Designing a minibinder against a PDZ domain-containing protein

The target is a PDZ domain-containing protein from Pseudomonadota.

Target sequence: MLRFGSPARPARPWLGMYTSEAEQRLVVSGLAKGAPADSAGVQLGDVVLEIAGERVSGLADMLRKVWRLGSAGVEIPLTVARDTDVTRLTVRSANRSDFLKKPQLQ

Starting binder sequence: SPFLFKSPEELADFRALLKAMILALLEQAERNRGASPDATVTVEIAHPRTGRPVTVTFAGEQLRDLLNPDVREHFRRTLRRLQ

Folding the sequences together gives this model.
């Protein structure tokens, strides 16, 4: 067994938050329904300002800052601009594969 | 709010751009099946209200998630609710 005795590799944190970079802004352009960001109150059109109190400079920088906070399940402090307000949220990240495999109940 | 935007026209321009970005994301997911989740994809779109070119960047993992039918359907529902 190739992995016998080896620790499991932890999954990267996943938010189900689809952020596009345009005109030097990181804009939430989509949310997976019921995923961590949606459940935490992130909204379409939010502009991402900070991860864990650190300003983000671009899409790659944002992702790196999220991934550095830990593995799936880690809480991600998120600061967004929404209209005229700055909103601070905590997103409880998930394992993407576990979330996307769940049955969809209506 | 009017304070984030200098005019109602600026707000309308932002909402139109957001819709165009979502349409571009859906289109790029189809064109980039099998893209690396660690990569980025950059496209240029014309702003639908102003005509100026806008460079938009998407993460490869976003494009990959859009191949999931439930995620894609939610994006399509979102498009129908805009405006």
């Amino acid at each position: 067994m190739l992995r016998f005795g080896s620790p499991a590799r932890p999954a990267r944190p996943w938010l189900g938050m689809y952020t596009s970079e345009a005109e030097q802004r990181l804009v939430v352009s989509g949310l997976a329904k019921g995923a961590p960001a949606d459940s935490a109150g992130v909204q379409l059109g939010d502009v991402v300002l900070e991860i864990a109190g650190e300003r983000v400079s671009g899409l790659a920088d944002m992702l790196r800052k999220v991934w550095r906070l830990g593995s799936a399940g880690v809480e991600i402090p998120l600061t967004v601009a929404r209209d005229t307000d700055v909103t601070r949220l905590t997103v409880r990240s998930a394992n993407r594969s576990d979330f996307l495999k769940k049955p969809q109940l209506q | 709010s009017p304070f984030l935007f200098k005019s109602p026209e600026e707000l309308a321009d932002f909402r139109a751009l957001l819709k165009a970005m979502i349409l571009a994301l859906l289109e790029q997911a189809e064109r980039n099946r099998g893209a690396s989740p660690d990569a980025t994809v950059t496209v240029e779109i014309a702003h639908p209200r102003t005509g100026r070119p806008v460079t938009v960047t998407f993460a490869g993992e976003q494009l990959r998630d859009l191949l999931n039918p439930d995620v894609r359907e939610h994006f399509r529902r979102t498009l129908r609710r805009l405006q």

Every structure and every effect on binding described here comes from computation, not experiment.

1. With T55→P, predicted binding holds steady relative to the parent, the best design so far, which here is the starting binder. Position 55 lies in the binder's second strand, where threonine and proline alike only graze target E21, A22 and E23. Proline removes a backbone NH, but this marginal position appears to tolerate the loss. The edit is not kept.

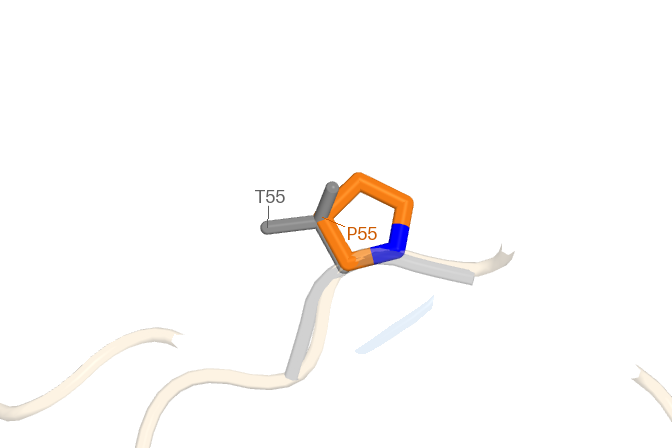
Close-up of T55→P, with the old side chain gray and the new one orange; target residues, blue in these close-ups, are too distant to be drawn here. Here and below, any dashes link polar atoms that lie close in one sampled model; only those that persist from model to model count as bonds in the text.

2. For R52→K/R64→E/D65→N, predicted binding deteriorates relative to the parent. In the second strand, lysine fails to keep the salt bridge that R52 makes with target E23. In the second helix, E64 removes a positive charge from beside target R96 but makes little contact itself. N65 hydrogen-bonds to target Y18 and R96, yet lacks the aspartate's bond to W14 and its salt bridge with R96. The lost charge pairs plausibly outweigh any relief of repulsion, and the parent stays.

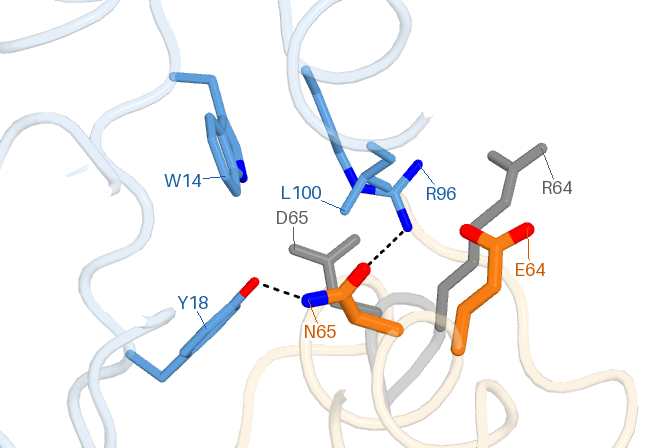
R64→E and D65→N beside target W14, Y18, R96 and L100.

3. When F3→Y/T57→W/Q62→L is present, the binder's hold on the target is expected to loosen. Y3, in the N-terminal loop, gains contact with target R25, L49 and R55. W57 retains the second strand's backbone hydrogen bond to target E21. In the second helix, L62 still lies against target Y18 but cannot reproduce the glutamine's hydrogen bond to the T19 backbone, and binder D65 loses its bond to target W14. These polar losses may matter, though no single edit can be blamed. All three are discarded.

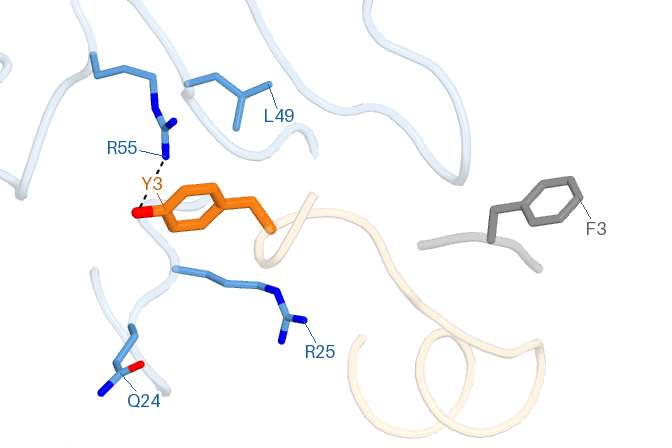
F3→Y near target Q24, R25, L49 and R55, with the old binder laid onto the new pose.

4. With D65→G/D70→L, modelled binding weakens. Glycine has no side chain with which to hydrogen-bond to target W14 and Y18 or pair with R96, and it tends to destabilize helices. At position 70, in the third helix, leucine merely exchanges contact with target Q104 for Q106. The stripped site at 65 is the likelier cause, and neither edit is retained.

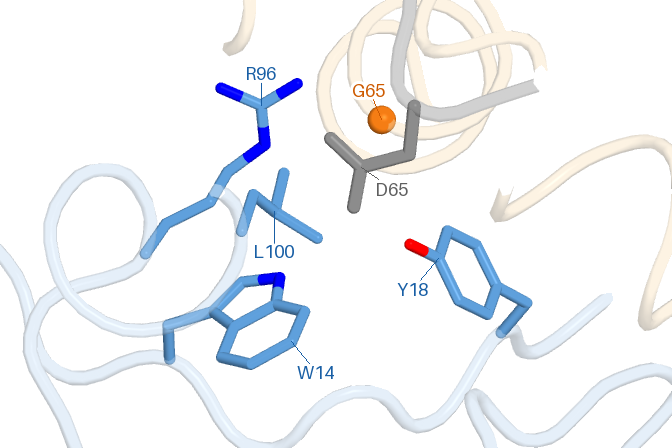
D65→G beside target W14, Y18, R96 and L100.

5. For L4→I/A20→Q, computed binding is about the same as the parent's. In the N-terminal loop, isoleucine rests against target T84, which leucine only brushes. Position 20, in the first helix, has no lasting contact with the target as either alanine or glutamine. Both changes seem too peripheral to matter, and the parent is unchanged.

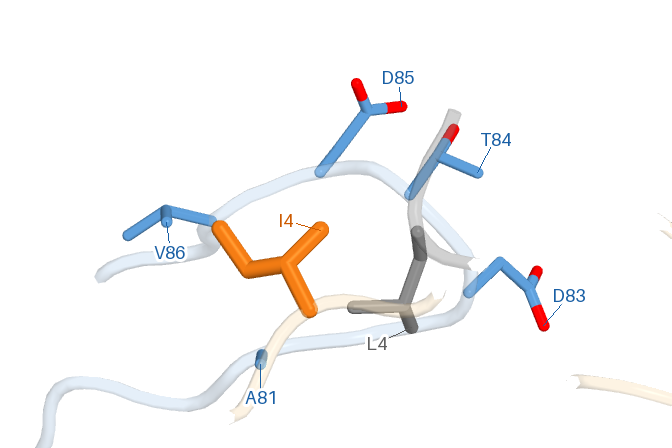
L4→I near target A81, D83, T84, D85 and V86, with the old binder laid onto the new pose.

6. Once V56→Y/D65→I is present, the binder's hold is predicted to loosen greatly. The variant cannot be placed reliably on the target, so its contacts are unknown. In the parent, V56 of the second strand skims target S20, E21 and A22, where a tyrosine might be too bulky. Isoleucine at 65 can supply none of the aspartate's polar bonds. Either change could be responsible, and both are dropped.

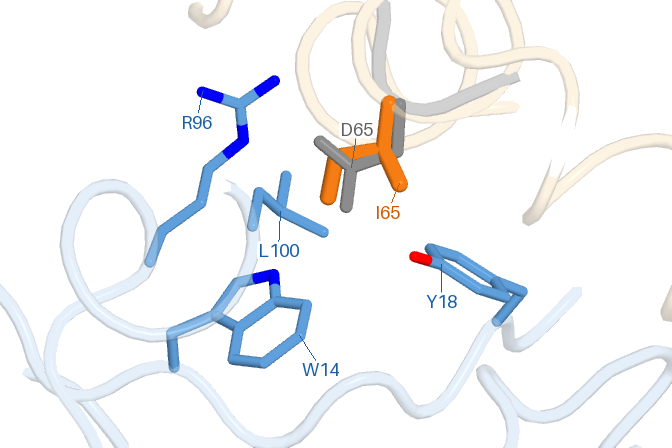
D65→I beside target W14, Y18, R96 and L100, with the variant laid onto the earlier design's pose.

7. With T78→Q, predicted binding improves. Both residues lean from the third helix onto target L44, and binder F14 now also meets target V47. Glutamine is longer and, lacking threonine's β-branch, generally suits a helix better, which may help seat the binder. The contacts alone do not explain the gain, but it belongs to this single edit, and the variant becomes the parent.

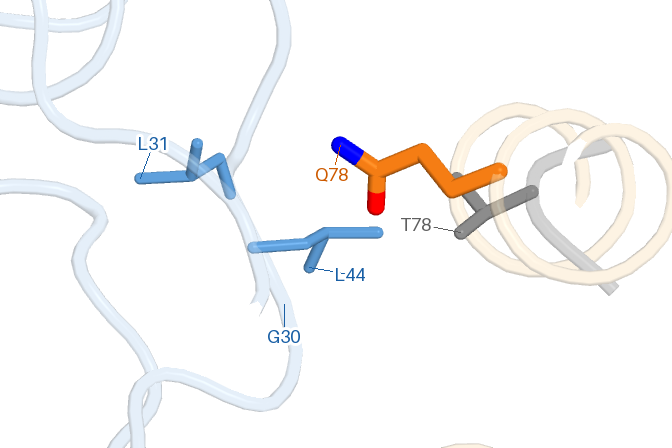
T78→Q beside target G30, L31 and L44.

8. For R52→S/Q78→N, predicted binding falls below that of the new parent. Serine is short and uncharged, and the salt bridge to target E23 disappears, as it does with lysine in trial 2. N78 still touches target L44, although asparagine has less reach and is a poorer helix former than glutamine. The broken bridge is the clearer loss, but the effects are not separated. The parent keeps R52 and Q78.

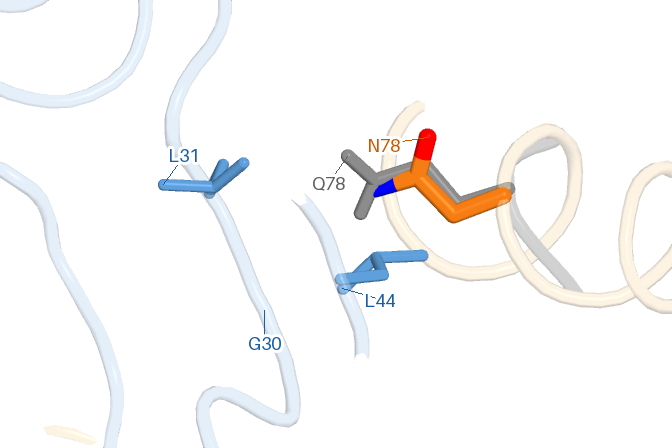
Q78→N beside target G30, L31 and L44.

9. When L4→D is present, the binder's hold is expected to stay much the same. In this parent, L4 contacts target V47 and A81 and makes a backbone hydrogen bond to R25, whereas aspartate makes no persistent contact. Losing these interactions at no evident cost suggests that this part of the N-terminal loop contributes little. The edit is not adopted.

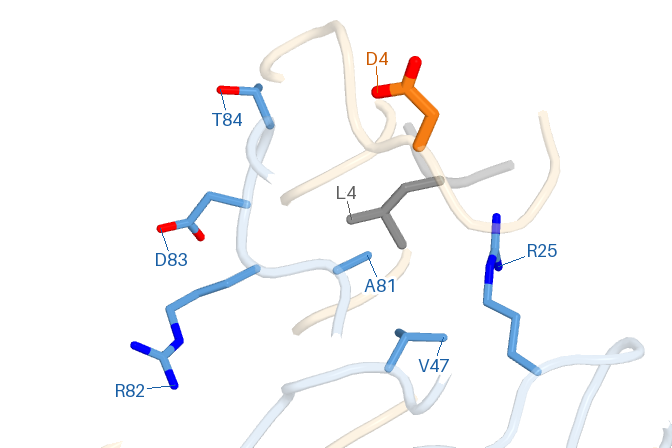
L4→D near target R25, V47, A81, R82, D83 and T84.

10. With F14→L/Q62→E/D65→L, modelled binding weakens sharply. In the first helix, F14 covers target V27, G45 and V47, a nonpolar patch that the smaller leucine scarcely reaches. E62 and L65 both remain against target Y18, but L65 forfeits the hydrogen bonds to W14 and Y18 and the salt bridge to R96. Binder E61 pairs with R96 instead, without rescuing the design. Disturbing a hydrophobic site and a polar one together may explain the size of the drop, and the parent stands.

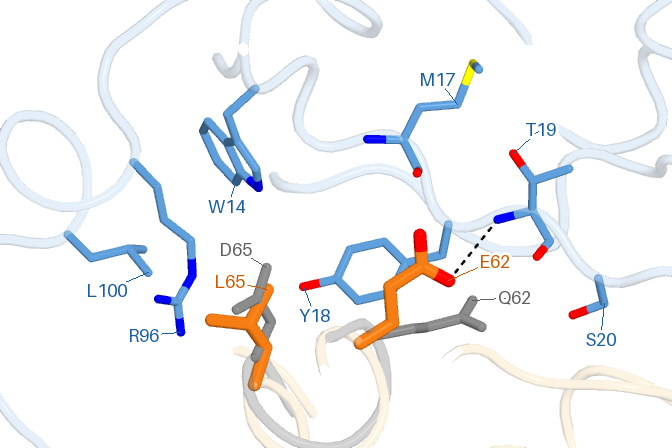
Q62→E and D65→L among target W14, M17, Y18, T19, S20, R96 and L100.

11. For L4→E/D65→E/L82→V, computed binding declines relative to the parent. E4 gives up the leucine's contacts, which trial 9 suggests are dispensable. E65 preserves the bonds to target W14, Y18 and R96, while V82, in the C-terminal loop, largely withdraws from target L44. Thinner cover of L44 or strain from the longer acid at 65 could be at fault, but the contacts do not settle the matter. None of the edits is kept.

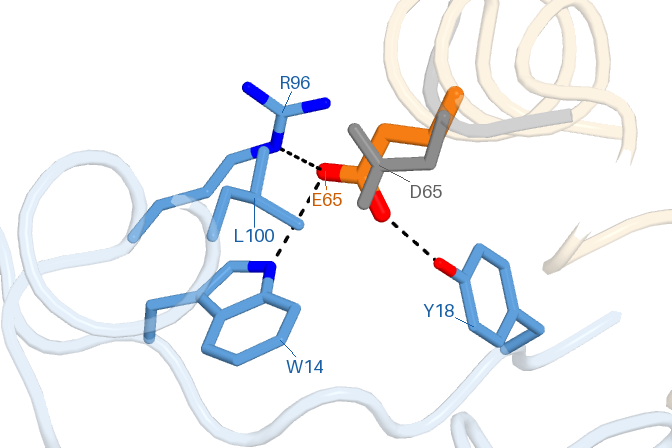
D65→E beside target W14, Y18, R96 and L100.

12. Once D70→E is present, the predicted hold is essentially unchanged. This third-helix position lies by the target's C-terminal tail, where aspartate grazes Q104 and glutamate grazes P103. The charge is conserved and neither side chain engages firmly, which fits the neutral result. The parent keeps D70.

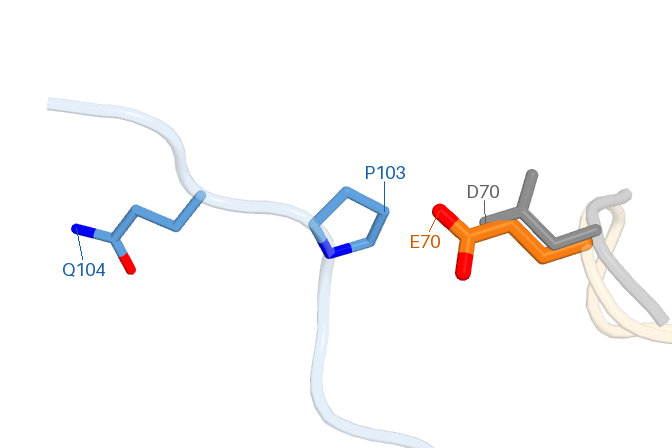
D70→E near target P103 and Q104.

13. With V56→M/H74→K, predicted binding weakens. Methionine reaches from the second strand to make fuller contact with target S20. In the third helix, however, H74 rests against target K33, and lysine loses that contact, perhaps because the like charges repel. Binder R81 also comes close to K33, although R77 moves away. The methionine may carry a cost of its own, and both edits are set aside.

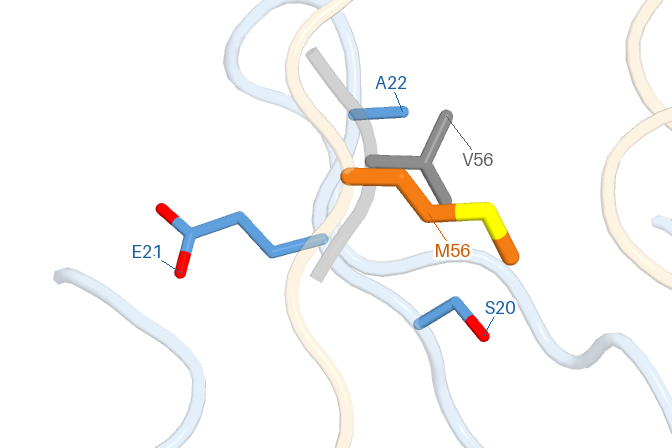
V56→M beside target S20, E21 and A22.

14. For L25→F/Q62→F, predicted binding improves on the parent's. In the first helix, L25 hardly reaches target S29, whereas F25 lies against Y18, S20 and S29. In the second helix, F62 keeps the contact with target Y18 and extends to target T19, M62 and L63. Binder A59 also meets target L59, though some first-helix contacts lapse, including the salt bridge from binder R15 to target D83. The rings probably bury more surface around Y18 than the smaller residues can. The credit belongs to the pair, and both are carried forward.

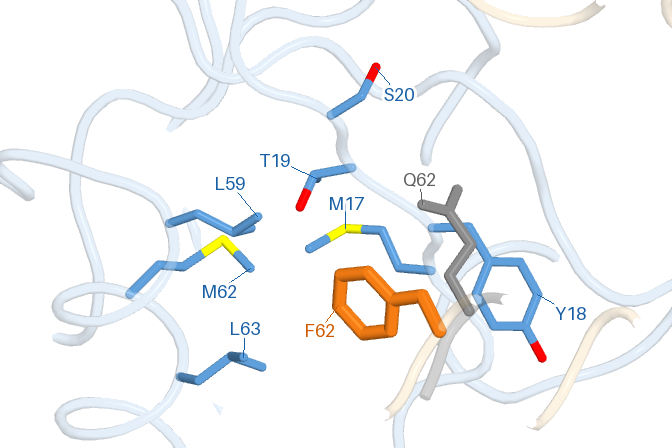
Q62→F among target M17, Y18, T19, S20, L59, M62 and L63.

15. When F3→Y/H74→Y is present, the binder's hold is expected to remain about level. Loop residue 3 shifts from target T84 to V47, L49 and R55. Y74 keeps the histidine's contact with target K33 and spreads onto L31 and A32, while binder I22 loses touch with target L44. The broader contacts bring no evident benefit, and the parent is retained.

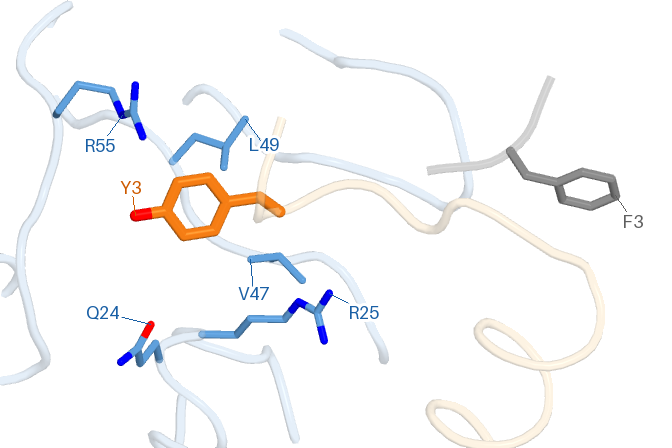
F3→Y near target Q24, R25, V47, L49 and R55, with the old binder laid onto the new pose.

16. With H74→Y alone, modelled binding holds steady. Tyrosine again covers target L31, A32 and K33, and binder I22 again leaves target L44. Read with trial 15, this suggests that each tyrosine is roughly neutral, rather than one cancelling the other. Position 74 seems to accept either ring beside K33, and histidine stays.

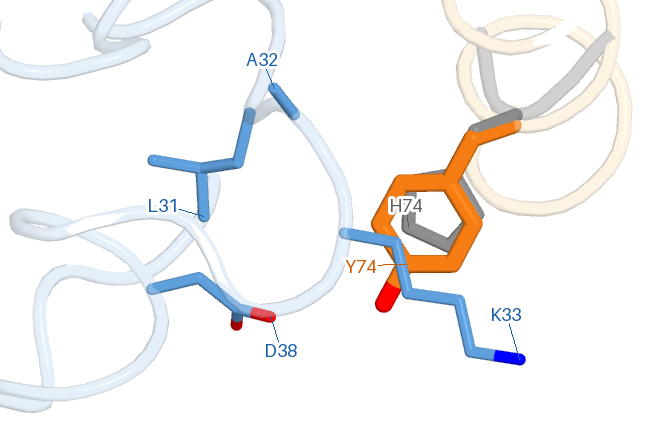
H74→Y beside target L31, A32, K33 and D38.

17. For I22→V/T57→V/F75→V, computed binding improves relative to the parent. V22, in the first helix, keeps target S29 but releases L44. V75, in the third helix, keeps target G30 but releases Y18 and S29. V57 preserves the backbone hydrogen bond to target E21 with a side chain well suited to strands. Elsewhere, binder F5 meets target R25, F14 regains target V47, and R15 again pairs with target D83. Smaller residues may let the binder settle around the added phenylalanines, though no edit is isolated and the contacts leave this uncertain. All three enter the parent.

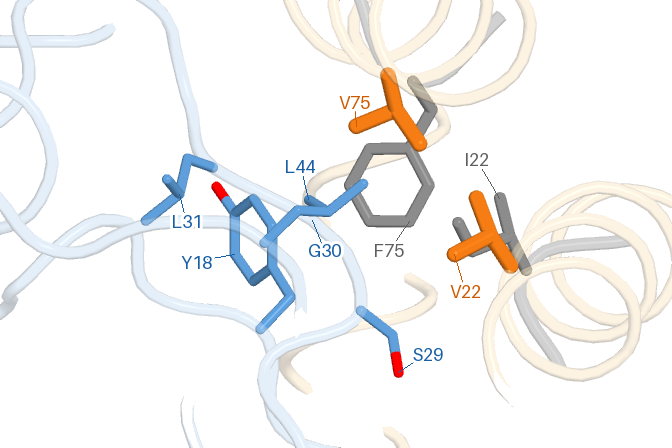
I22→V and F75→V near target Y18, S29, G30, L31 and L44.

18. Once V22→I/F62→Q/Q78→T is present, the binder's hold is predicted to loosen. Each edit restores a starting residue. I22 touches target S29 just as valine does. Q62 gains hydrogen bonds to target M17 and T19 but loses the ring's contact with L63. T78 shares the glutamine's hydrogen bond to the target L31 backbone but shifts from L44 toward L31 and K33, and binder F25 loses target S29. The result agrees with trials 7 and 14 and suggests that the added hydrogen bonds do not repay the lost nonpolar contact. The reversions are not kept.

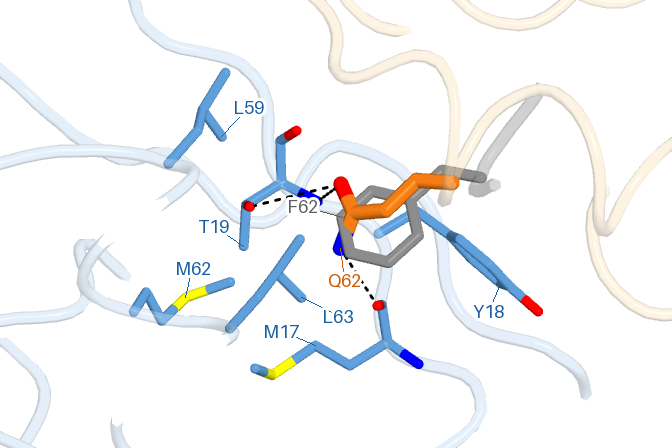
F62→Q among target M17, Y18, T19, L59, M62 and L63.

The best design overall is that of trial 17, carrying I22→V/L25→F/T57→V/Q62→F/F75→V/T78→Q. It is predicted to bind far better than the starting binder, and its interface is modelled with confidence.

Final binder sequence: SPFLFKSPEELADFRALLKAMVLAFLEQAERNRGASPDATVTVEIAHPRTGRPVTVVFAGEFLRDLLNPDVREHVRRQLRRLQ

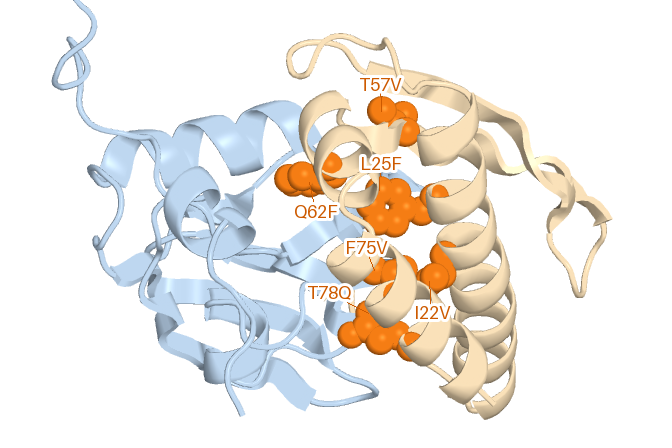
The whole final complex, with the target pale blue, the binder pale orange and side chains that differ from the start as orange spheres.

The predictions favor a binder that surrounds target Y18 with both aromatic and polar partners. Phenylalanines at binder positions 25 and 62 supply the former, with F62 also reaching target L63. Aspartate at 65 supplies the latter, bonding to target W14, Y18 and R96. Every variant that replaces it fares worse, and far worse where it becomes isoleucine or leucine, although other edits always accompany the change.

Along the binder's second strand, the predictions favor arginine at 52 opposite target E23 and backbone pairing between position 57 and target E21. They also favor a large hydrophobic residue at 14 over target V27, G45 and V47, and glutamine at 78 with leucine at 82 against target L44. Of these preferences, only that for Q78 rests on an isolated edit. Valines at 22, 57 and 75 are favored as a set, with 22 and 75 facing the small target residues S29 and G30.

Binder positions 3, 4, 20, 55 and 70 offer little predicted gain with the residues tried, as does a larger ring at 74. The changes to avoid are those that break the charge pairs with target E23 and R96, shrink the side chain at 14, or place a lysine at 74 beside target K33.